Designing a minibinder against a YdhG-like domain

How does a small helical protein cover an oily patch while also satisfying the charged and polar groups beside it? Our target, a YdhG-like domain-containing protein, poses that problem: its strands present methionine, alanine and tyrosine close to arginine, lysine and glutamine. Every structure and binding outcome here comes from computation, with nothing measured at the bench.

Here is the target: MVRSSAEDVDGYLAEVPEDRREALTRLRRLCRAELTGFEEVMAYGMPAYERNGTAEIAFASQRQCISFYLMRSDVREAFEERLAEQDMGKGCLRFRKPERVDFDLVRDLLKATAAAPGTIC

And here is the starting binder, 72 residues long: PSLKEVIAEFRRQIAIMHAILQEIKGDDSGRANGIRATIREILLYQIDYLQNNPGDEGDLLIDDMFELFLAV

Predicted structure:
Amino acid sequence: MVRSSAEDVDGYLAEVPEDRREALTRLRRLCRAELTGFEEVMAYGMPAYERNGTAEIAFASQRQCISFYLMRSDVREAFEERLAEQDMGKGCLRFRKPERVDFDLVRDLLKATAAAPGTIC
Amino acid sequence: PSLKEVIAEFRRQIAIMHAILQEIKGDDSGRANGIRATIREILLYQIDYLQNNPGDEGDLLIDDMFELFLAV
Repeated sequence: MVRSSAEDVDGYLAEVPEDRREALTRLRRLCRAELTGFEEVMAYGMPAYERNGTAEIAFASQRQCISFYLMRSDVREAFEERLAEQDMGKGCLRFRKPERVDFDLVRDLLKATAAAPGTIC
Repeated sequence: PSLKEVIAEFRRQIAIMHAILQEIKGDDSGRANGIRATIREILLYQIDYLQNNPGDEGDLLIDDMFELFLAV
């Protein structure tokens, strides 16, 4: 699924492939737990987390992978060594297998994102 | 045009839109916001096109489109 018409994240998670649903639900829980003060929205067919009207985090079930979009270029730079081991698109983490989502890395990225405002790429 | 040719054109358009967004960064005028709205509509069209014309190269480009879309 590339773009969803779901009205909220609950609806989105009900539509994702069953084999990805647990991993995506856990991603949502991490985002909600770590991104205090952010608003959870559906942006352009995917769950997104906005601060002051700007999306800093989003995730989606894409055709070939789970994509985790990290809009903060300063956080990406700070995590360069840990991210070098990952399948990075130009600005997202790609997890082809839901059982291989690195939740410890994601949690640390979310903490860094929430800790301060910064540069959006 | 072939899918490969369409993707090449989309890549050119994405580079242009990225440059425009950098030029208007921080500009909250009605003109700048109109440009942002136009860019959003173009990206939605491109994503819908690739969704309906699947392929490996297009699937990778979709992530770049969503990333730019979220930055608008």

The binder's third helix supplies most of the interface. Its Asp59 and Asp63 form salt bridges with target Arg63 and Arg94, respectively, while its Phe66 and Leu70 rest against target Met46 and Tyr69. Each candidate is made from the best design so far, the baseline, and compared with it. Mutations always refer to the binder.

1. We begin with R40K/D59G/D63L, which is expected to hurt binding. In the baseline, binder Arg40 hydrogen-bonds to target Tyr44, and the aspartates supplement their salt bridges with hydrogen bonds to target Gln64, Ser67 and Tyr69. The candidate cannot be placed reliably on the target. Losing the carboxylates is a plausible cause, though no mutation is tested alone.

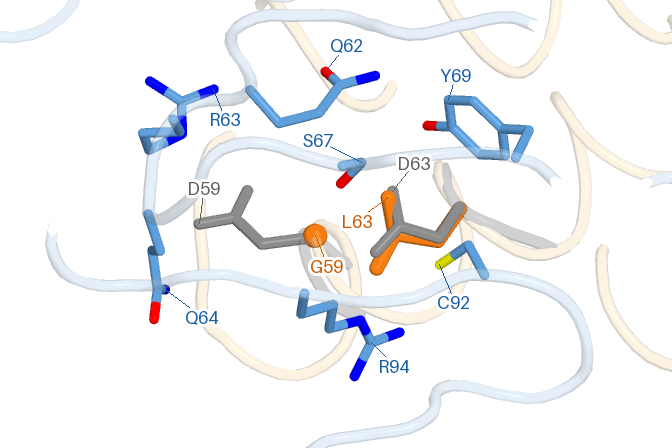
D63L and D59G are overlaid on the baseline pose near target Arg63, Tyr69 and Arg94, with old side chains gray, new ones orange and target residues blue. In every panel, a dashed line is a polar contact in that particular model; the description keeps to bonds found in a majority of the models.

2. D59Y/F69Y is also predicted to hurt. Binder Asp59 gives up the charge that pairs with target Arg63, and binder Phe69, which lies against target Tyr44, acquires a hydroxyl. No dependable arrangement of the complex emerges, so we cannot tell where either tyrosine goes.

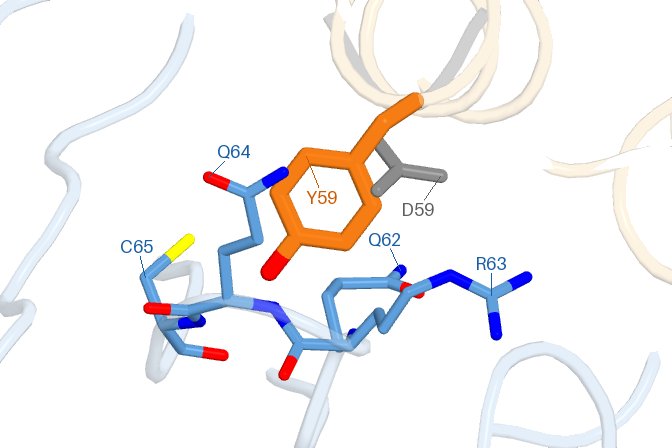
D59Y is overlaid on the baseline pose beside target Arg63 and Gln64.

3. Next comes D56L/L60E/L70M, a combination expected to hurt. The original third-helix residues hydrogen-bond to target Gln64, lean on target Arg94 and fill the patch around target Met46, respectively. With all three altered, the binder's position becomes uncertain, and the cause could lie anywhere along that stretch.

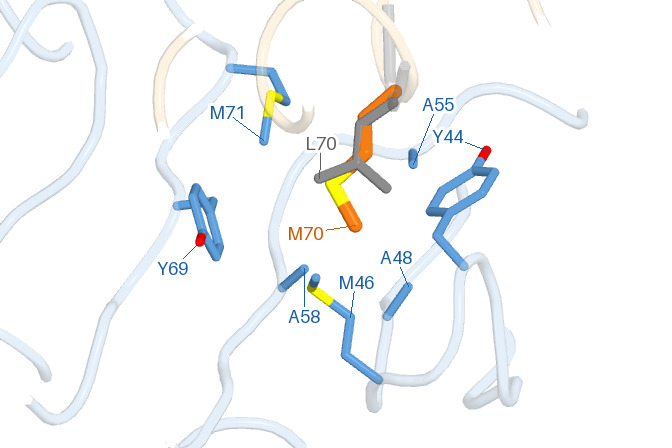
L70M is shown among target Met46, Ala58, Tyr69 and Met71.

4. P54F should make little difference. The binder's loop proline touches target Arg63, whereas phenylalanine finds no lasting partner. Binder Asp56 gains a salt bridge to that arginine, while binder Asp59 loses its hydrogen bond to target Gln64, so the changes may roughly cancel. We keep proline.

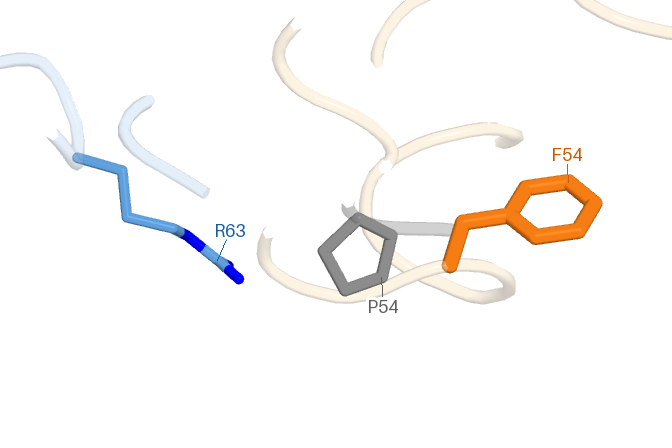
P54F appears with target Arg63.

5. With D63P/E67D/L70V, we expect the mutations to hurt. They remove the carboxylate facing target Arg94, shorten the side chain reaching target Gly91's backbone, and trim the leucine beside target Met46. Proline also tends to disrupt helices. Any of these could explain why the candidate has no trustworthy placement.

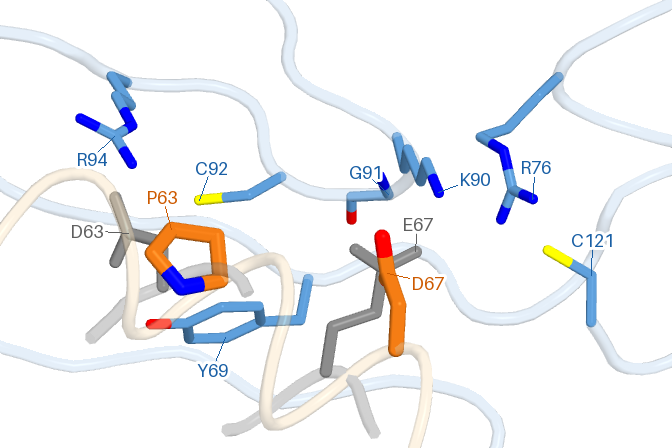
D63P and E67D are drawn with target Tyr69, Gly91 and Arg94.

6. D48S/L70F is predicted to be about neutral. Serine drops the salt bridge from the binder's second helix to target Arg3. Phenylalanine keeps leucine's contacts with target Met46, Ala58 and Met71, and trades target Tyr69 for Ala43 and Ala55. The patch seems to have room for a ring, but the baseline stays.

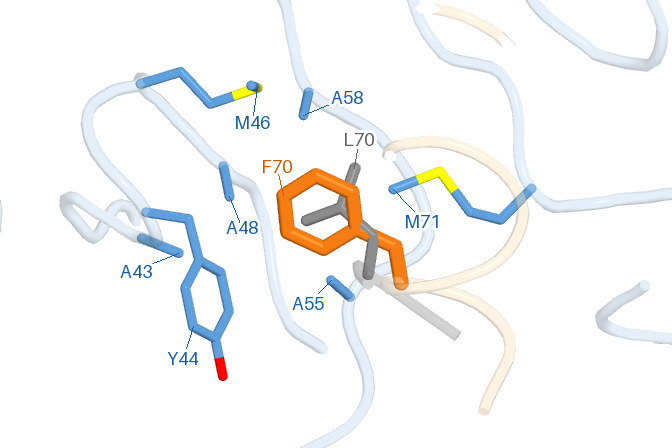
L70F is shown with target Ala43, Met46, Ala55, Ala58 and Met71.

7. D63K/F66H/L70F is expected to hurt. Lysine puts a positive charge where aspartate pairs with target Arg94, and histidine brings polarity where phenylalanine covers target Met46 and Tyr69. The new contacts cannot be read with confidence. Since L70F is tolerated in the previous candidate, suspicion falls more on its companions.

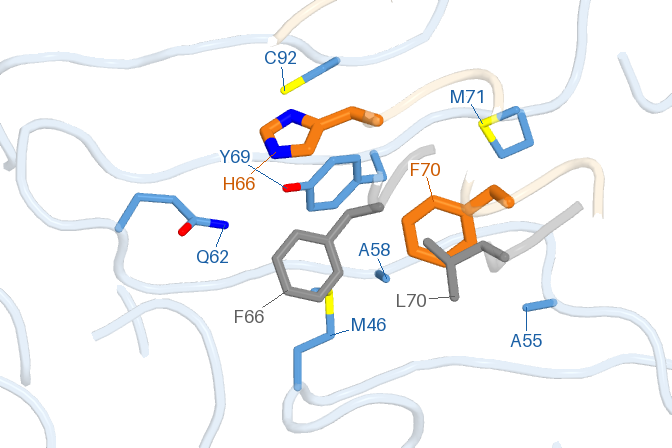
L70F and F66H appear near target Met46, Gln62, Tyr69 and Met71.

8. Now take F69L, which is expected to help greatly. Near the end of the binder's third helix, leucine rests on target Tyr44 just as phenylalanine does. Elsewhere, binder Glu67 gains a salt bridge to target Arg76, and binder Ile62 leaves target Val2. A smaller side chain may let the helix settle better, though these contacts hardly explain so large an effect. This becomes the baseline.

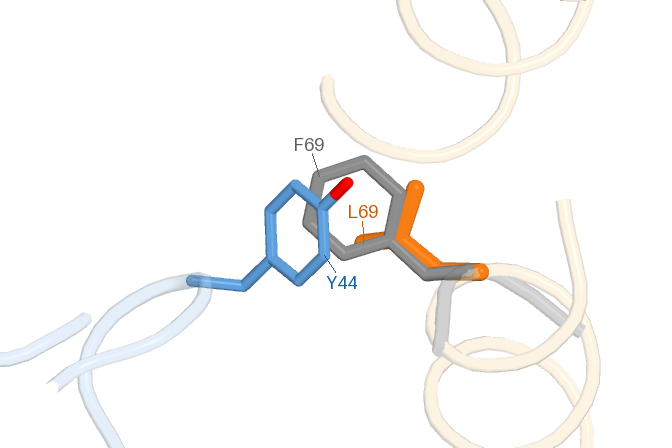
F69L is drawn beside target Tyr44.

9. R40L/D56W/D59Y is predicted to hurt badly. Binder Arg40 only grazes target Tyr44 in the new baseline, but both aspartates hydrogen-bond to target Gln64, and Asp59 pairs with target Arg63. The candidate finds no convincing position, perhaps because bulky aromatics suit this polar loop poorly.

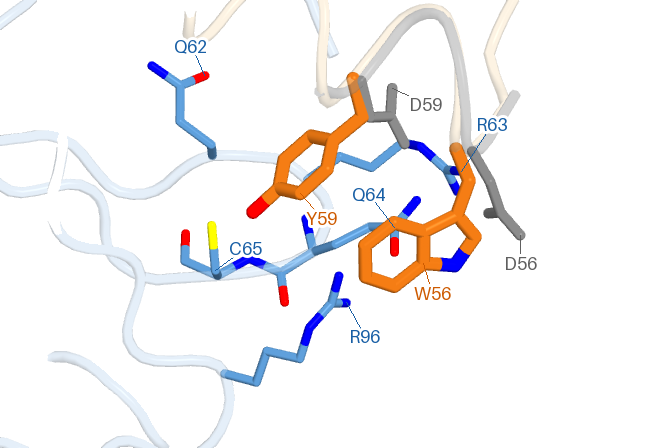
D56W and D59Y are overlaid on the baseline pose near target Arg63 and Gln64.

10. We expect L44E/I47R/L60K to hurt a great deal. Binder Arg47 makes a hydrogen bond to target Tyr44's backbone that isoleucine does not. However, the leucines' packing against target Arg3 and Arg94 gives way to glancing contacts, and the lysine brings like charge near Arg94. Those costs may outweigh the added hydrogen bonding.

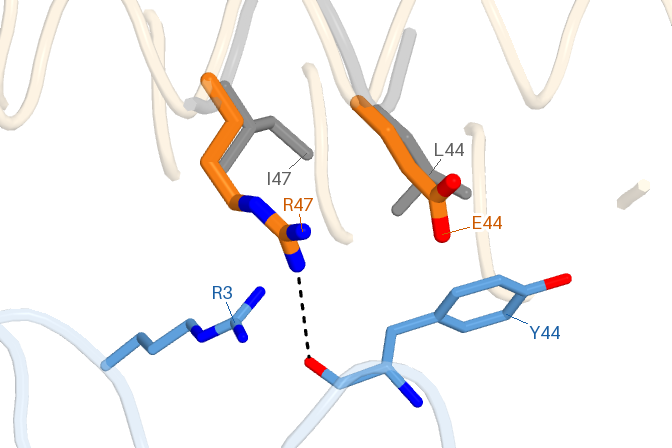
I47R and L44E are shown with target Arg3 and Tyr44.

11. H18E/F66I/E67V is expected to help. Binder Ile66 keeps target Met46 and Tyr69 from phenylalanine's broader footprint. Binder Val67 gives up glutamate's salt bridge and hydrogen bond, and nestles against target Tyr69, Met71 and Gly91. In the first helix, binder Glu18 brushes target Lys90, where histidine has no steady contact. Compact apolar groups may suit this surface, but the credit cannot be divided. All three carry forward.

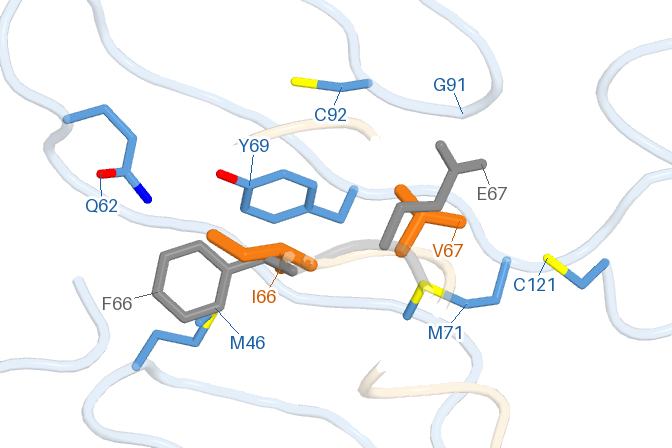
E67V and F66I appear with target Met46, Tyr69, Met71 and Gly91.

12. For Q51E/D59Y/D63M, the prediction is that it hurts severely. Binder Gln51 hydrogen-bonds to target Arg3 in the baseline, and the aspartates engage target Arg63 and Arg94. As in the first candidate, replacing both acids accompanies an unreliable pose, suggesting that they help position the helix.

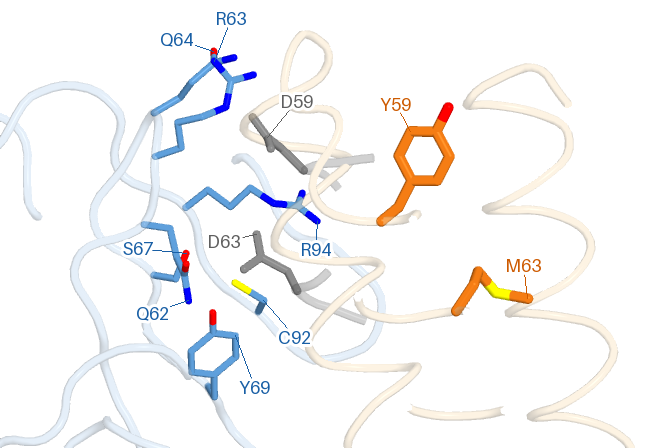
D63M and D59Y are overlaid on the baseline pose near target Arg63, Ser67, Tyr69 and Arg94.

13. N52D leaves predicted binding about where it is. The second-helix asparagine hydrogen-bonds to target Arg3, yet aspartate makes no persistent contact despite its complementary charge. That hydrogen bond appears to contribute little. The baseline keeps asparagine.

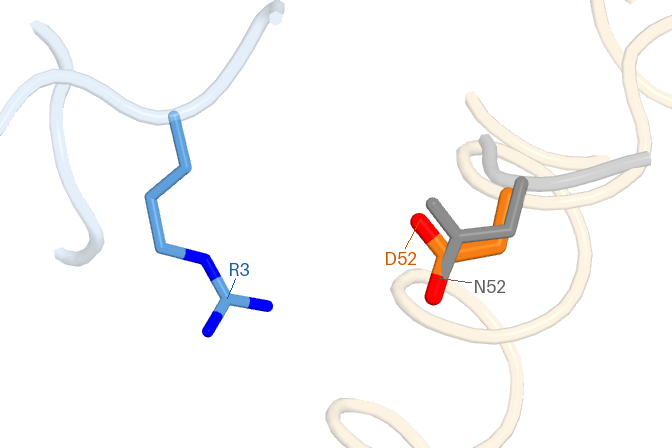
N52D is drawn with target Arg3.

14. L21H/G55S should help, according to the prediction. Binder Leu21, in the first helix, has no regular partner, whereas histidine hydrogen-bonds to the backbone of target Cys121. Binder Lys25 also gains a hydrogen bond to target Ile120's backbone. The loop serine, like glycine, only skims target Arg63. The new hold on the target's tail is a plausible explanation, although neither mutation is isolated. Both join the baseline.

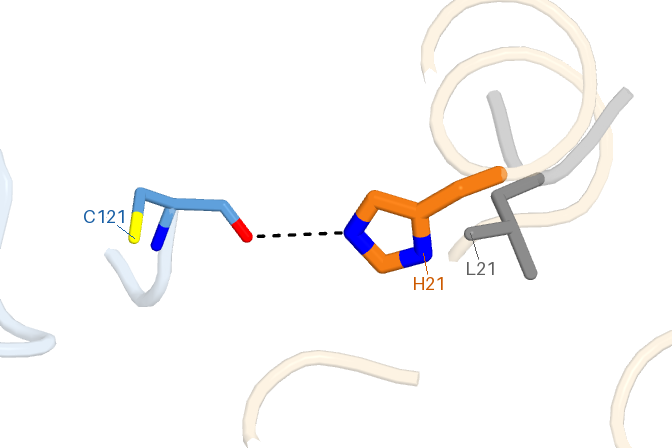
L21H is shown beside target Cys121.

15. Y45F/Q51R/L60Y is expected neither to help nor to hurt. Binder position 45 stays out of steady contact, and position 51 exchanges target Arg3 for target Val2 and Gln62. Binder Tyr60 lies against target Arg94 as leucine does. These look like even trades, and none is kept.

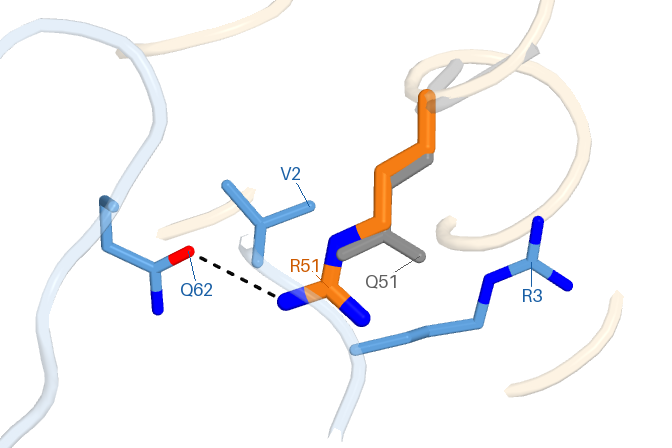
Q51R appears with target Val2, Arg3 and Gln62.

16. On its own, L70R is predicted to hurt. Leucine sits against target Tyr44, Tyr69 and Met71. Arginine loses Tyr69, reaches target Met46 and Ala58, and hydrogen-bonds to target Ala43's backbone. Drawing a charge out of water into this apolar patch probably costs more than those contacts repay, and leucine stays.

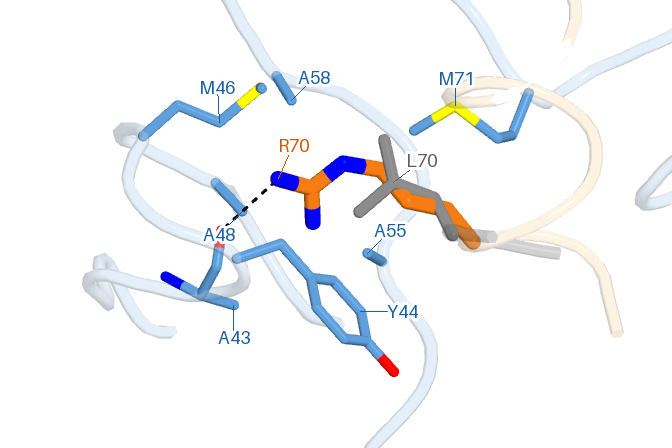
L70R is drawn among target Ala43, Tyr44, Met46, Ala58 and Met71.

17. From I66V/V67L we expect essentially no change. The smaller binder Val66 lets go of target Val2 but retains target Met46 and Tyr69, while the larger binder Leu67 adds target Lys90 and Cys121. The surface seems to accept this redistribution of aliphatic bulk, and the baseline is unchanged.

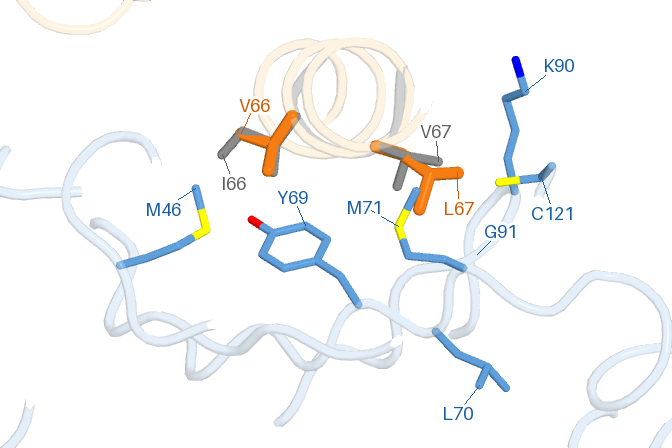
V67L and I66V are shown with target Met46, Tyr69, Met71, Lys90 and Cys121.

The best design overall is candidate 14, carrying H18E/L21H/G55S/F66I/E67V/F69L. It is predicted to bind far better than the start, and its interface is modelled with confidence.

Its sequence is: PSLKEVIAEFRRQIAIMEAIHQEIKGDDSGRANGIRATIREILLYQIDYLQNNPSDEGDLLIDDMIVLLLAV

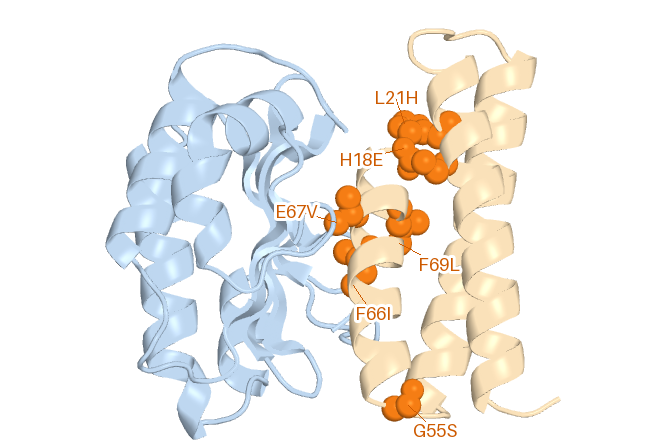
The whole final complex shows the target in pale blue and the binder in pale orange, with side chains that differ from the start as orange spheres.

So what does this target want? The predictions favor a third helix that begins acidic and ends apolar. Binder Asp56 and Asp59 meet target Arg63 and Gln64, and binder Asp63 meets target Ser67, Tyr69 and Arg94. Every candidate replacing one of these acids fares worse, though always with other mutations present.

Farther along, the predictions favor aliphatic side chains at binder positions 66, 67 and 70, over target Met46, Tyr69 and Met71. The clearest single preference is leucine over phenylalanine at binder position 69, against target Tyr44. Around the edge, the favored design has uncharged packing groups at positions 44 and 60, and a histidine at 21 that hydrogen-bonds to the target's tail. The predictions argue against stripping the acidic stretch, exchanging those edge leucines for charges, or placing arginine at binder position 70, even when a new hydrogen bond comes with it.